# Refining a minibinder against a head-tail adaptor protein

The target, a head-tail adaptor protein from Roseobacteraceae: MIPAGKLDRSIKIERQTETVAASGAVSKAWAPVVTLRAQVLTASTEERLHGFGALDSDVTVFRVRWRNDLKNSDRIIFDGTAYEIDRITEQGRRAALDLYGKAIT

The starting design, a 93-residue minibinder: SIELSEKQMDFYNKLMQSIDQVALNYMDKNKISSKKYHKPLDGIDYIVKVAVGKGIDSAQKLKDLIKKELGDVIADELMDKLMKAIEEVYKQQ

The predicted pose of the binder on its target:
Amino acid sequence: MIPAGKLDRSIKIERQTETVAASGAVSKAWAPVVTLRAQVLTASTEERLHGFGALDSDVTVFRVRWRNDLKNSDRIIFDGTAYEIDRITEQGRRAALDLYGKAIT
Amino acid sequence: SIELSEKQMDFYNKLMQSIDQVALNYMDKNKISSKKYHKPLDGIDYIVKVAVGKGIDSAQKLKDLIKKELGDVIADELMDKLMKAIEEVYKQQ
């Protein structure tokens, strides 16, 4: 269960759709899926919680309420920056999801 | 600590997902910073968790608890929308 006072940010989840032109050209577009409340976990916070070394400096962790409809191929929009989802891990028994994001440059 | 059964956890998650969406939509529609209601929403989270853990199966009891504790800090229009969202989730049980 997510501790109270932690979901103080919001993120948008987007999903890619594809269209194929008559010429055979593939066009891809991102469409909104949902906006979620999230906690943004820093390296120092994650290090203390998990007991491992520091996170890779280019990974941002977004903690959200548990749900079963997110895909690794989805992307996160936070504070104007797009992030690819590297992996999704479940916290506790359906208590939360950690979305490991790498910013798209 | 508050432990929820699997059925209680699913119901708690449904309630909080609905509540979050109502609050996020309200803030977006009214151009309010997404940070405005973090603390009130955390208060609602705790109230819902305790109520679900105690097996409270009345939407009215839950609504009354939330109004009592947070009626002074949540705008009336948002509170009305939250109350409707809670009713809808209880109807679907």

The site on the target was rich in arginine. Its strands contributed D8 to S10, V34 to R37, and A95, while its loops supplied M1, A4, G5, L7, R65, W66, R67, R93 and R94. The binder faced this surface mainly with helices 1 and 2.

All structures and binding effects described here were computed, not measured. Each variant was made by mutating the running best binder and was then compared with it.

## 1. Q21→R + K49→R

Q21→R + K49→R gave a worse predicted binder, so the starting design remained the running best. On helix 1, Q21 had hydrogen-bonded to the backbone of target T35, whereas arginine found no lasting partner. On helix 2, R49 lay against target M1 as lysine had. The lost bond or the extra positive charge near an arginine-rich site may have been responsible.

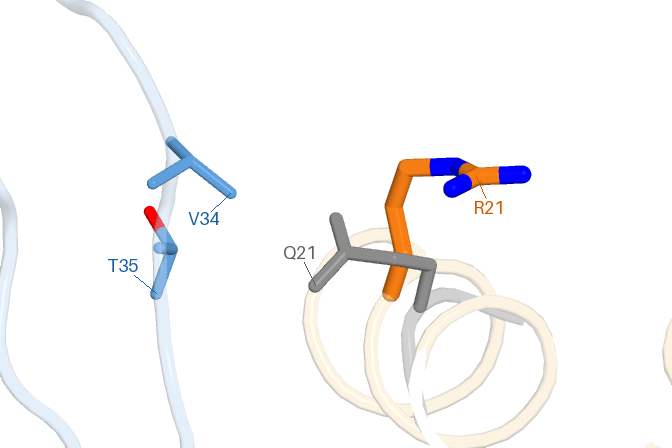
Q21→R near target V34 and T35, with the old side chain in gray, the new one in orange and target residues in blue. Throughout, dashed lines are the polar contacts of just the one model drawn; some don't hold up in repeat predictions, and the text doesn't count them.

## 2. D10→E + L41→H

Edited by D10→E + L41→H, the binder was predicted to bind far less strongly. D10 had formed a salt bridge with target R94, and L41 on helix 2 had rested against target R37. The variant could not be placed reliably on the target, leaving no new contacts to interpret. Replacing leucine with a polar ring was the larger chemical change, but neither mutation was tested alone.

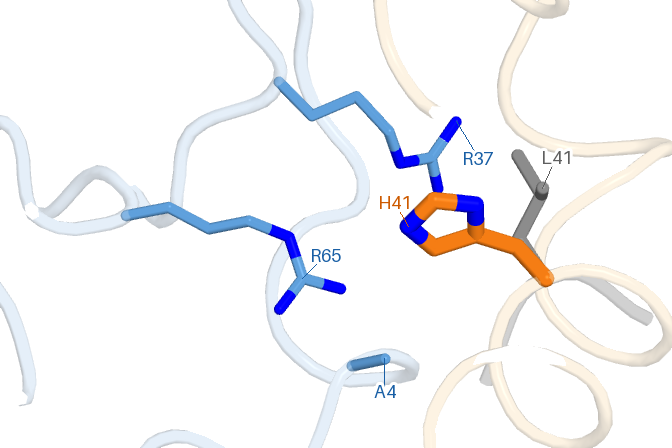
L41→H with target A4, R37 and R65.

## 3. Q17→N

With Q17→N installed, the design was a superior binder in the predictions and became the running best. Asparagine, one methylene shorter, preserved this helix 1 position's hydrogen bond to the backbone of target W66. It also packed against target R65 and hydrogen-bonded to target R67. Elsewhere, binder Q21 lost its bond to target T35, and binder K35 no longer sat near the like charge of target R9. The shorter amide seemed to fit the target loop more closely.

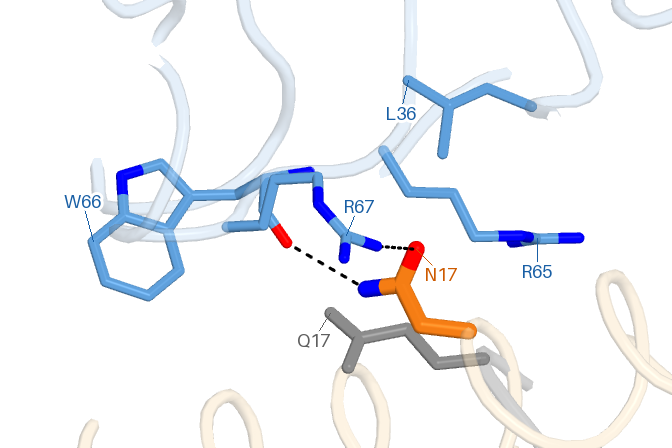
Q17→N beside target R65, W66 and R67.

## 4. S34→Q

Swapping in S34→Q left predicted binding about the same, and the mutation was not kept. This binder loop position only grazed target S10 with either side chain, so the longer amide apparently found nothing more to hold.

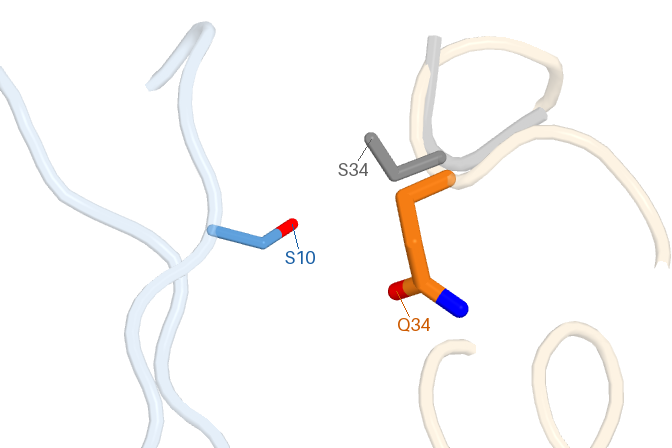
S34→Q next to target S10.

## 5. D20→Y + H38→W

D20→Y + H38→W greatly worsened modelled binding. On helix 1, D20 had formed salt bridges with target R37 and R65; neutral tyrosine merely leaned on the latter. On helix 2, H38 had engaged target D8, R9 and R37, whereas tryptophan lay against target A4 and G5 in a shifted pose. Lost charge pairing and added bulk could both have contributed.

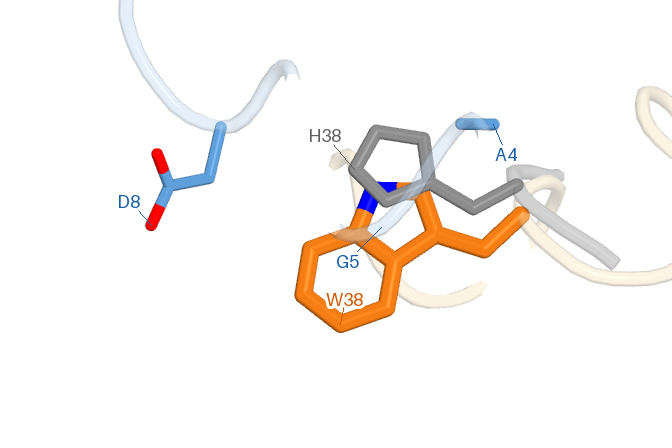
H38→W with target A4, G5 and D8, the old binder overlaid on the new pose.

## 6. Y12→W + M16→E

Y12→W + M16→E made a worse computed binder. Y12 on helix 1 had touched target M1 and hydrogen-bonded to target R65, but tryptophan only brushed target R94. One turn along, E16 added a salt bridge to methionine's packing against target R65. The binder shifted, however, and its L4 and M9 left target M1. A new charge pair did not ensure a better interface overall.

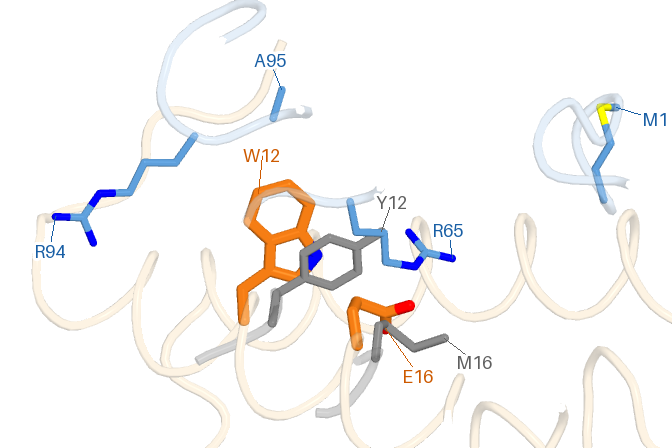
Y12→W + M16→E among target M1, R65, R94 and A95.

## 7. M16→W

Carrying M16→W, the binder was expected to bind much less strongly. Tryptophan still contacted target R65 and also reached target A4. Yet binder Y12 lost its hydrogen bond to that arginine, and binder N17 stopped packing against it. The large ring probably disturbed its neighbours' fit.

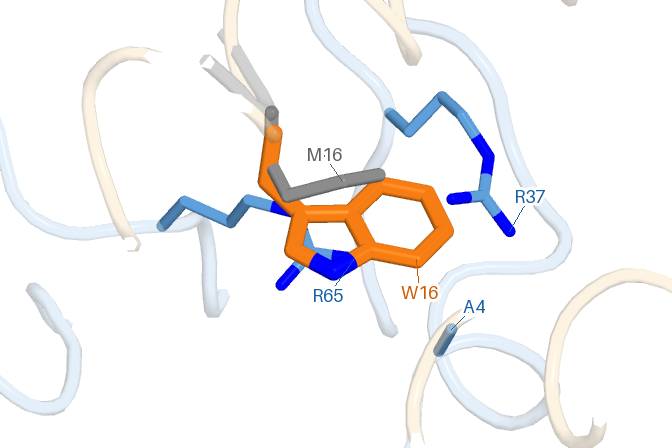
M16→W near target A4, R37 and R65.

## 8. D20→E

With D20→E in place, the design was predicted to be a roughly equivalent binder, and the running best retained aspartate. Glutamate maintained the packing against target R37 and the salt bridges to target R37 and R65, suggesting that charge mattered more here than length. A new salt bridge between binder D28 and target K12 brought no evident net benefit.

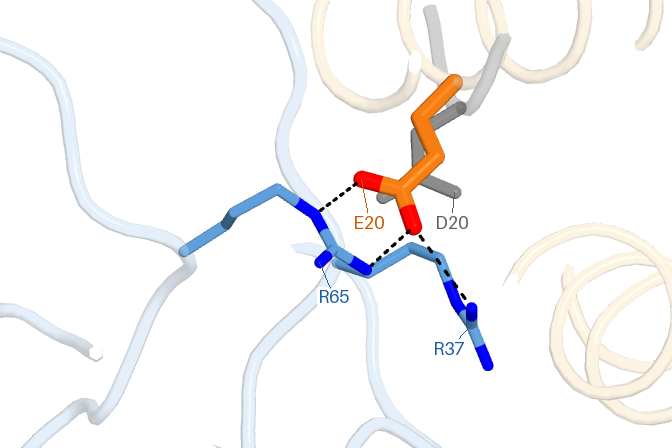
D20→E with target R37 and R65.

## 9. L24→F

Swapping in L24→F left a weaker modelled binder. Leucine on helix 1 had lain across T35, L36 and R37 of a target strand, while phenylalanine met only the arginine. The pose moved, and binder L4 and M9 lost target M1. A rigid ring seemed less suited to this strand than a branched aliphatic chain.

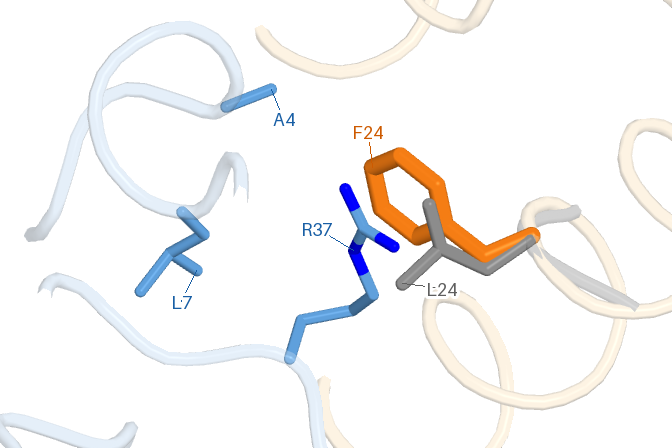
L24→F with target A4, L7 and R37, the old binder superimposed on the new pose.

## 10. E6→D + D42→L

E6→D + D42→L reduced predicted binding. At position 6 on helix 1, the salt bridge switched from target R94 to target R93. On helix 2, D42 had hydrogen-bonded to the backbone of target G5 and paired with target R37. Leucine packed against target A4 and G5 but could make neither polar interaction, a plausible cost that was not tested separately.

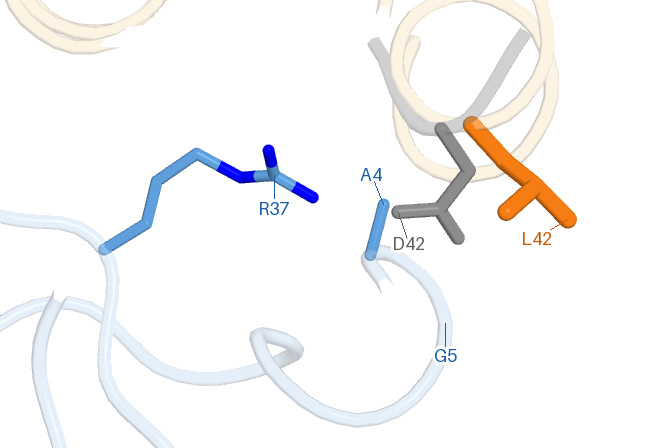
D42→L beside target A4, G5 and R37.

## 11. Y12→F

Y12→F produced little change in computed binding and was not carried forward. Removing the hydroxyl ended the hydrogen bond to target R65, while the ring stayed against target M1. That bond therefore appeared dispensable, and its loss alone was unlikely to explain the result for M16→W.

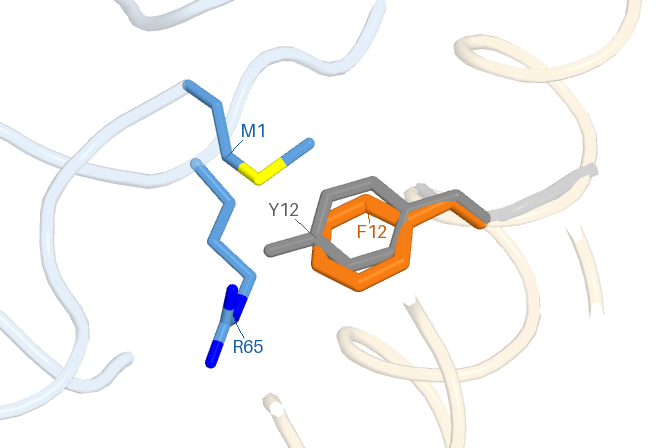
Y12→F with target M1 and R65.

## 12. Q21→E + H38→N

Edited by Q21→E + H38→N, the binder was predicted to bind more strongly, and both mutations joined N17 in the running best. Q21 had only skimmed target V34, whereas glutamate packed against it. N38 gave up histidine's contacts with target D8 and R9 but kept the hydrogen bond from its own backbone to target R37. Added negative charge may have suited the basic site, or the smaller residue may have fitted more easily; the pair did not separate these effects.

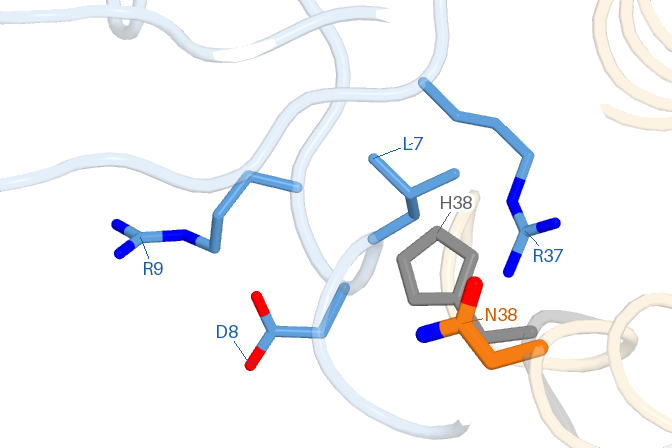
H38→N among target L7, D8, R9 and R37.

## 13. I2→V + L24→Q

With I2→V + L24→Q installed, the design was an inferior binder in the model. Binder loop position 2 hardly reached target M1 before or after. Q24 contacted target S10 and T35 and hydrogen-bonded to target R37, but that arginine lost its salt bridges to binder D20 and D42. The new amide may have competed with more valuable partners.

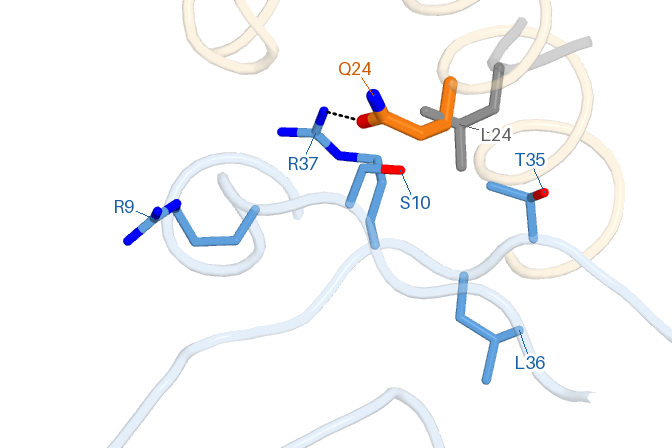
L24→Q near target S10, T35, L36 and R37.

## 14. D10→E + D20→N

Introducing D10→E + D20→N left a weaker predicted binder. E10 preserved the salt bridge to target R94. N20 still rested on target R37 but, being neutral, could not form salt bridges with it or target R65. Binder L4, M9 and Y12 also came away from target M1. Alongside the tolerated D20→E, this suggested a need for charge at position 20, though E10 may have contributed.

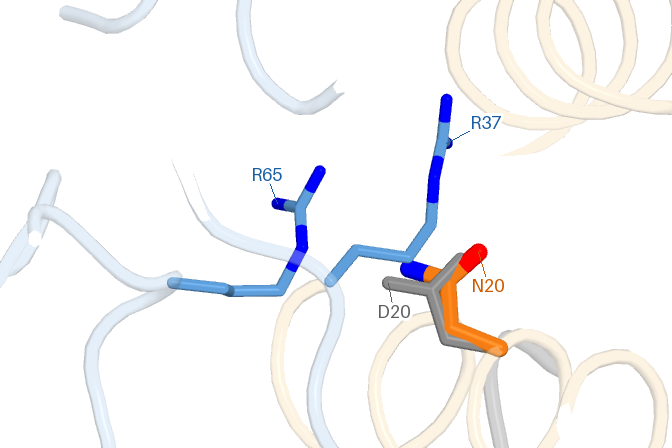
D20→N beside target R37 and R65.

## 15. N17→H

N17→H sharply worsened computed binding. Histidine retained asparagine's contacts with target R65, W66 and R67 and added packing against the last. Farther away, binder L4 lost target M1 and binder E21 lost target V34. These modest differences did not explain so large a drop.

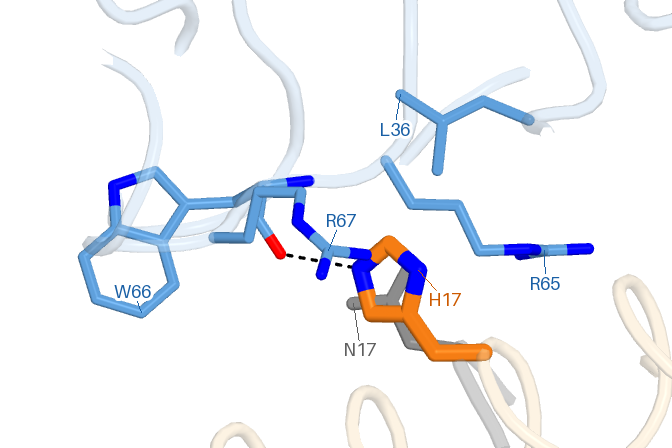
N17→H with target R65, W66 and R67.

## 16. L24→R + D42→I

L24→R + D42→I yielded a far worse predicted binder, with no dependable bound arrangement. L24 had covered target T35 to R37, and D42 had engaged target A4, G5 and R37. Adding a positive charge while removing a negative one around the same target arginine probably made the surfaces less compatible.

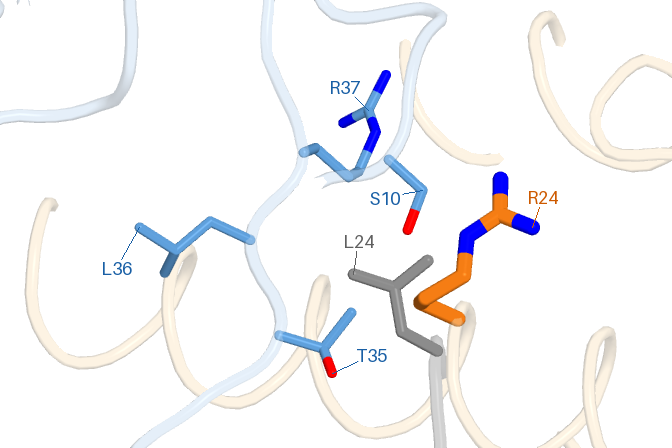
L24→R with target S10, T35, L36 and R37.

## 17. D20→L + K49→P

After D20→L + K49→P, the binder was expected to bind far more weakly, and its position on the target was uncertain. Leucine removed the carboxylate that had paired with target R37 and R65. Proline replaced a lysine that had touched target M1 and, lacking a backbone amide hydrogen, may also have disrupted helix 2.

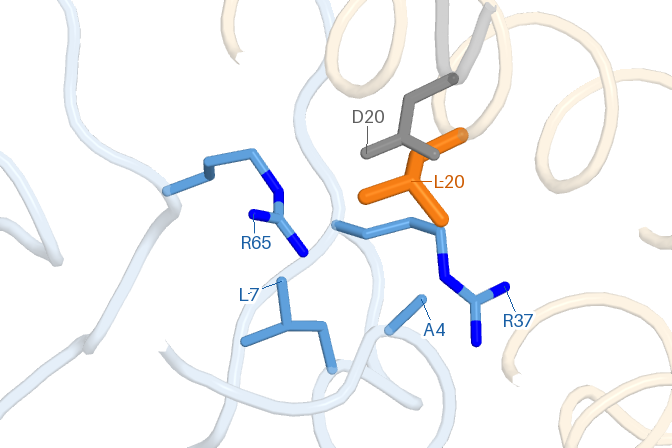
D20→L among target A4, L7, R37 and R65.

## 18. N13→D + D20→E

With N13→D + D20→E in place, the design was modelled as an inferior binder. On helix 1, N13 had hydrogen-bonded to the backbone of target R94. Aspartate instead formed a salt bridge with that residue and touched target W66, while binder L4 and M9 lost target M1. E20 kept its salt bridges and had been tolerated alone in an earlier running best, so N13→D was the likelier cause. Unlike an amide, a carboxylate cannot donate a hydrogen bond.

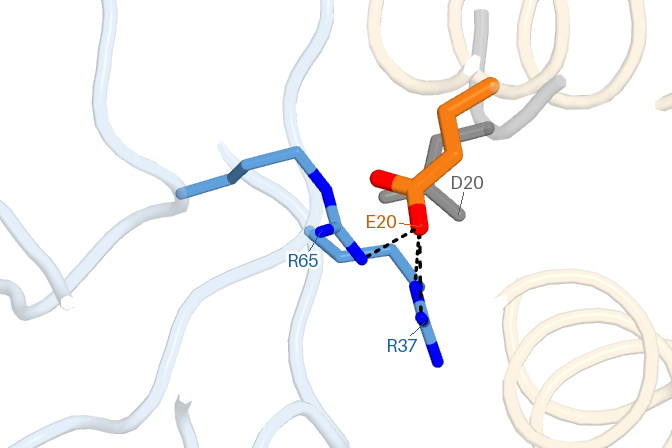
D20→E next to target R37 and R65.

## 19. L24→D + D45→Y

L24→D + D45→Y greatly weakened predicted binding. D24 gained a salt bridge to target R37 but lost leucine's contact with target T35 and L36. On helix 2, Y45 exchanged a salt bridge to target R65 for a hydrogen bond and packed against target M1, A4 and R65. The binder moved, and its L4, M9 and Y12 left target M1. The new contacts apparently failed to compensate for those displaced.

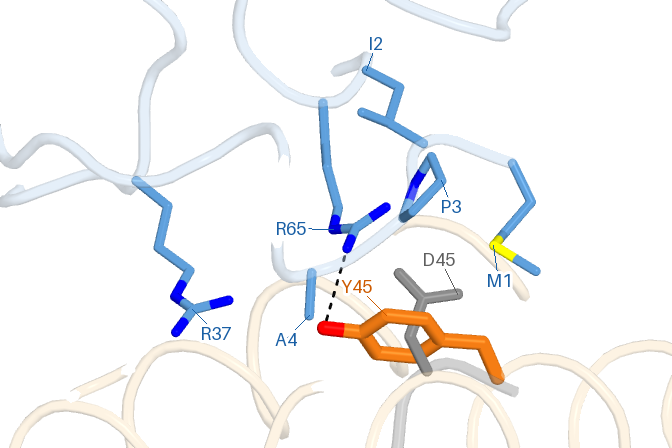
D45→Y near target M1, A4, R37 and R65.

## The final design and what the target wants

The best design overall was variant 12, carrying Q17→N + Q21→E + H38→N: SIELSEKQMDFYNKLMNSIDEVALNYMDKNKISSKKYNKPLDGIDYIVKVAVGKGIDSAQKLKDLIKKELGDVIADELMDKLMKAIEEVYKQQ

It was predicted to bind far better than the starting design, and its interface was modelled with confidence.

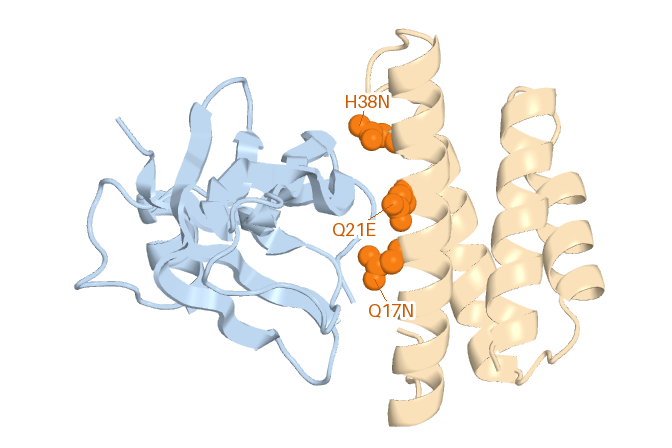
The final complex, with the target in pale blue, the binder in pale orange and side chains that differ from the start as orange spheres.

The predictions favored acidic binder residues facing the target's arginines: D20, D42 and D45 around target R37 and R65, and E6 and D10 beside target R94. The evidence was fullest at position 20, where glutamate alone was tolerated and every variant lacking the acid fared worse, although each carried a second mutation.

They also favored small amides near the target backbone. Binder N17 outperformed both glutamine and histidine against target R65 to R67, and binder N13 seemed preferable to aspartate. Binder N38 and E21 were supported only as a pair.

For packing, the predictions favored leucine at binder position 24 along the target strand and flexible methionine at 16 against target R65. Tyrosine or phenylalanine served at 12, joining binder L4, M9 and K49 around target M1, a patch that loosened in many of the poorer variants.

The changes they disfavored were large rings at binder positions 16 and 24, polar replacements for L24, removal of interface acids and added positive charge. Even a new salt bridge or hydrogen bond often accompanied weaker predicted binding when the surrounding contacts came apart.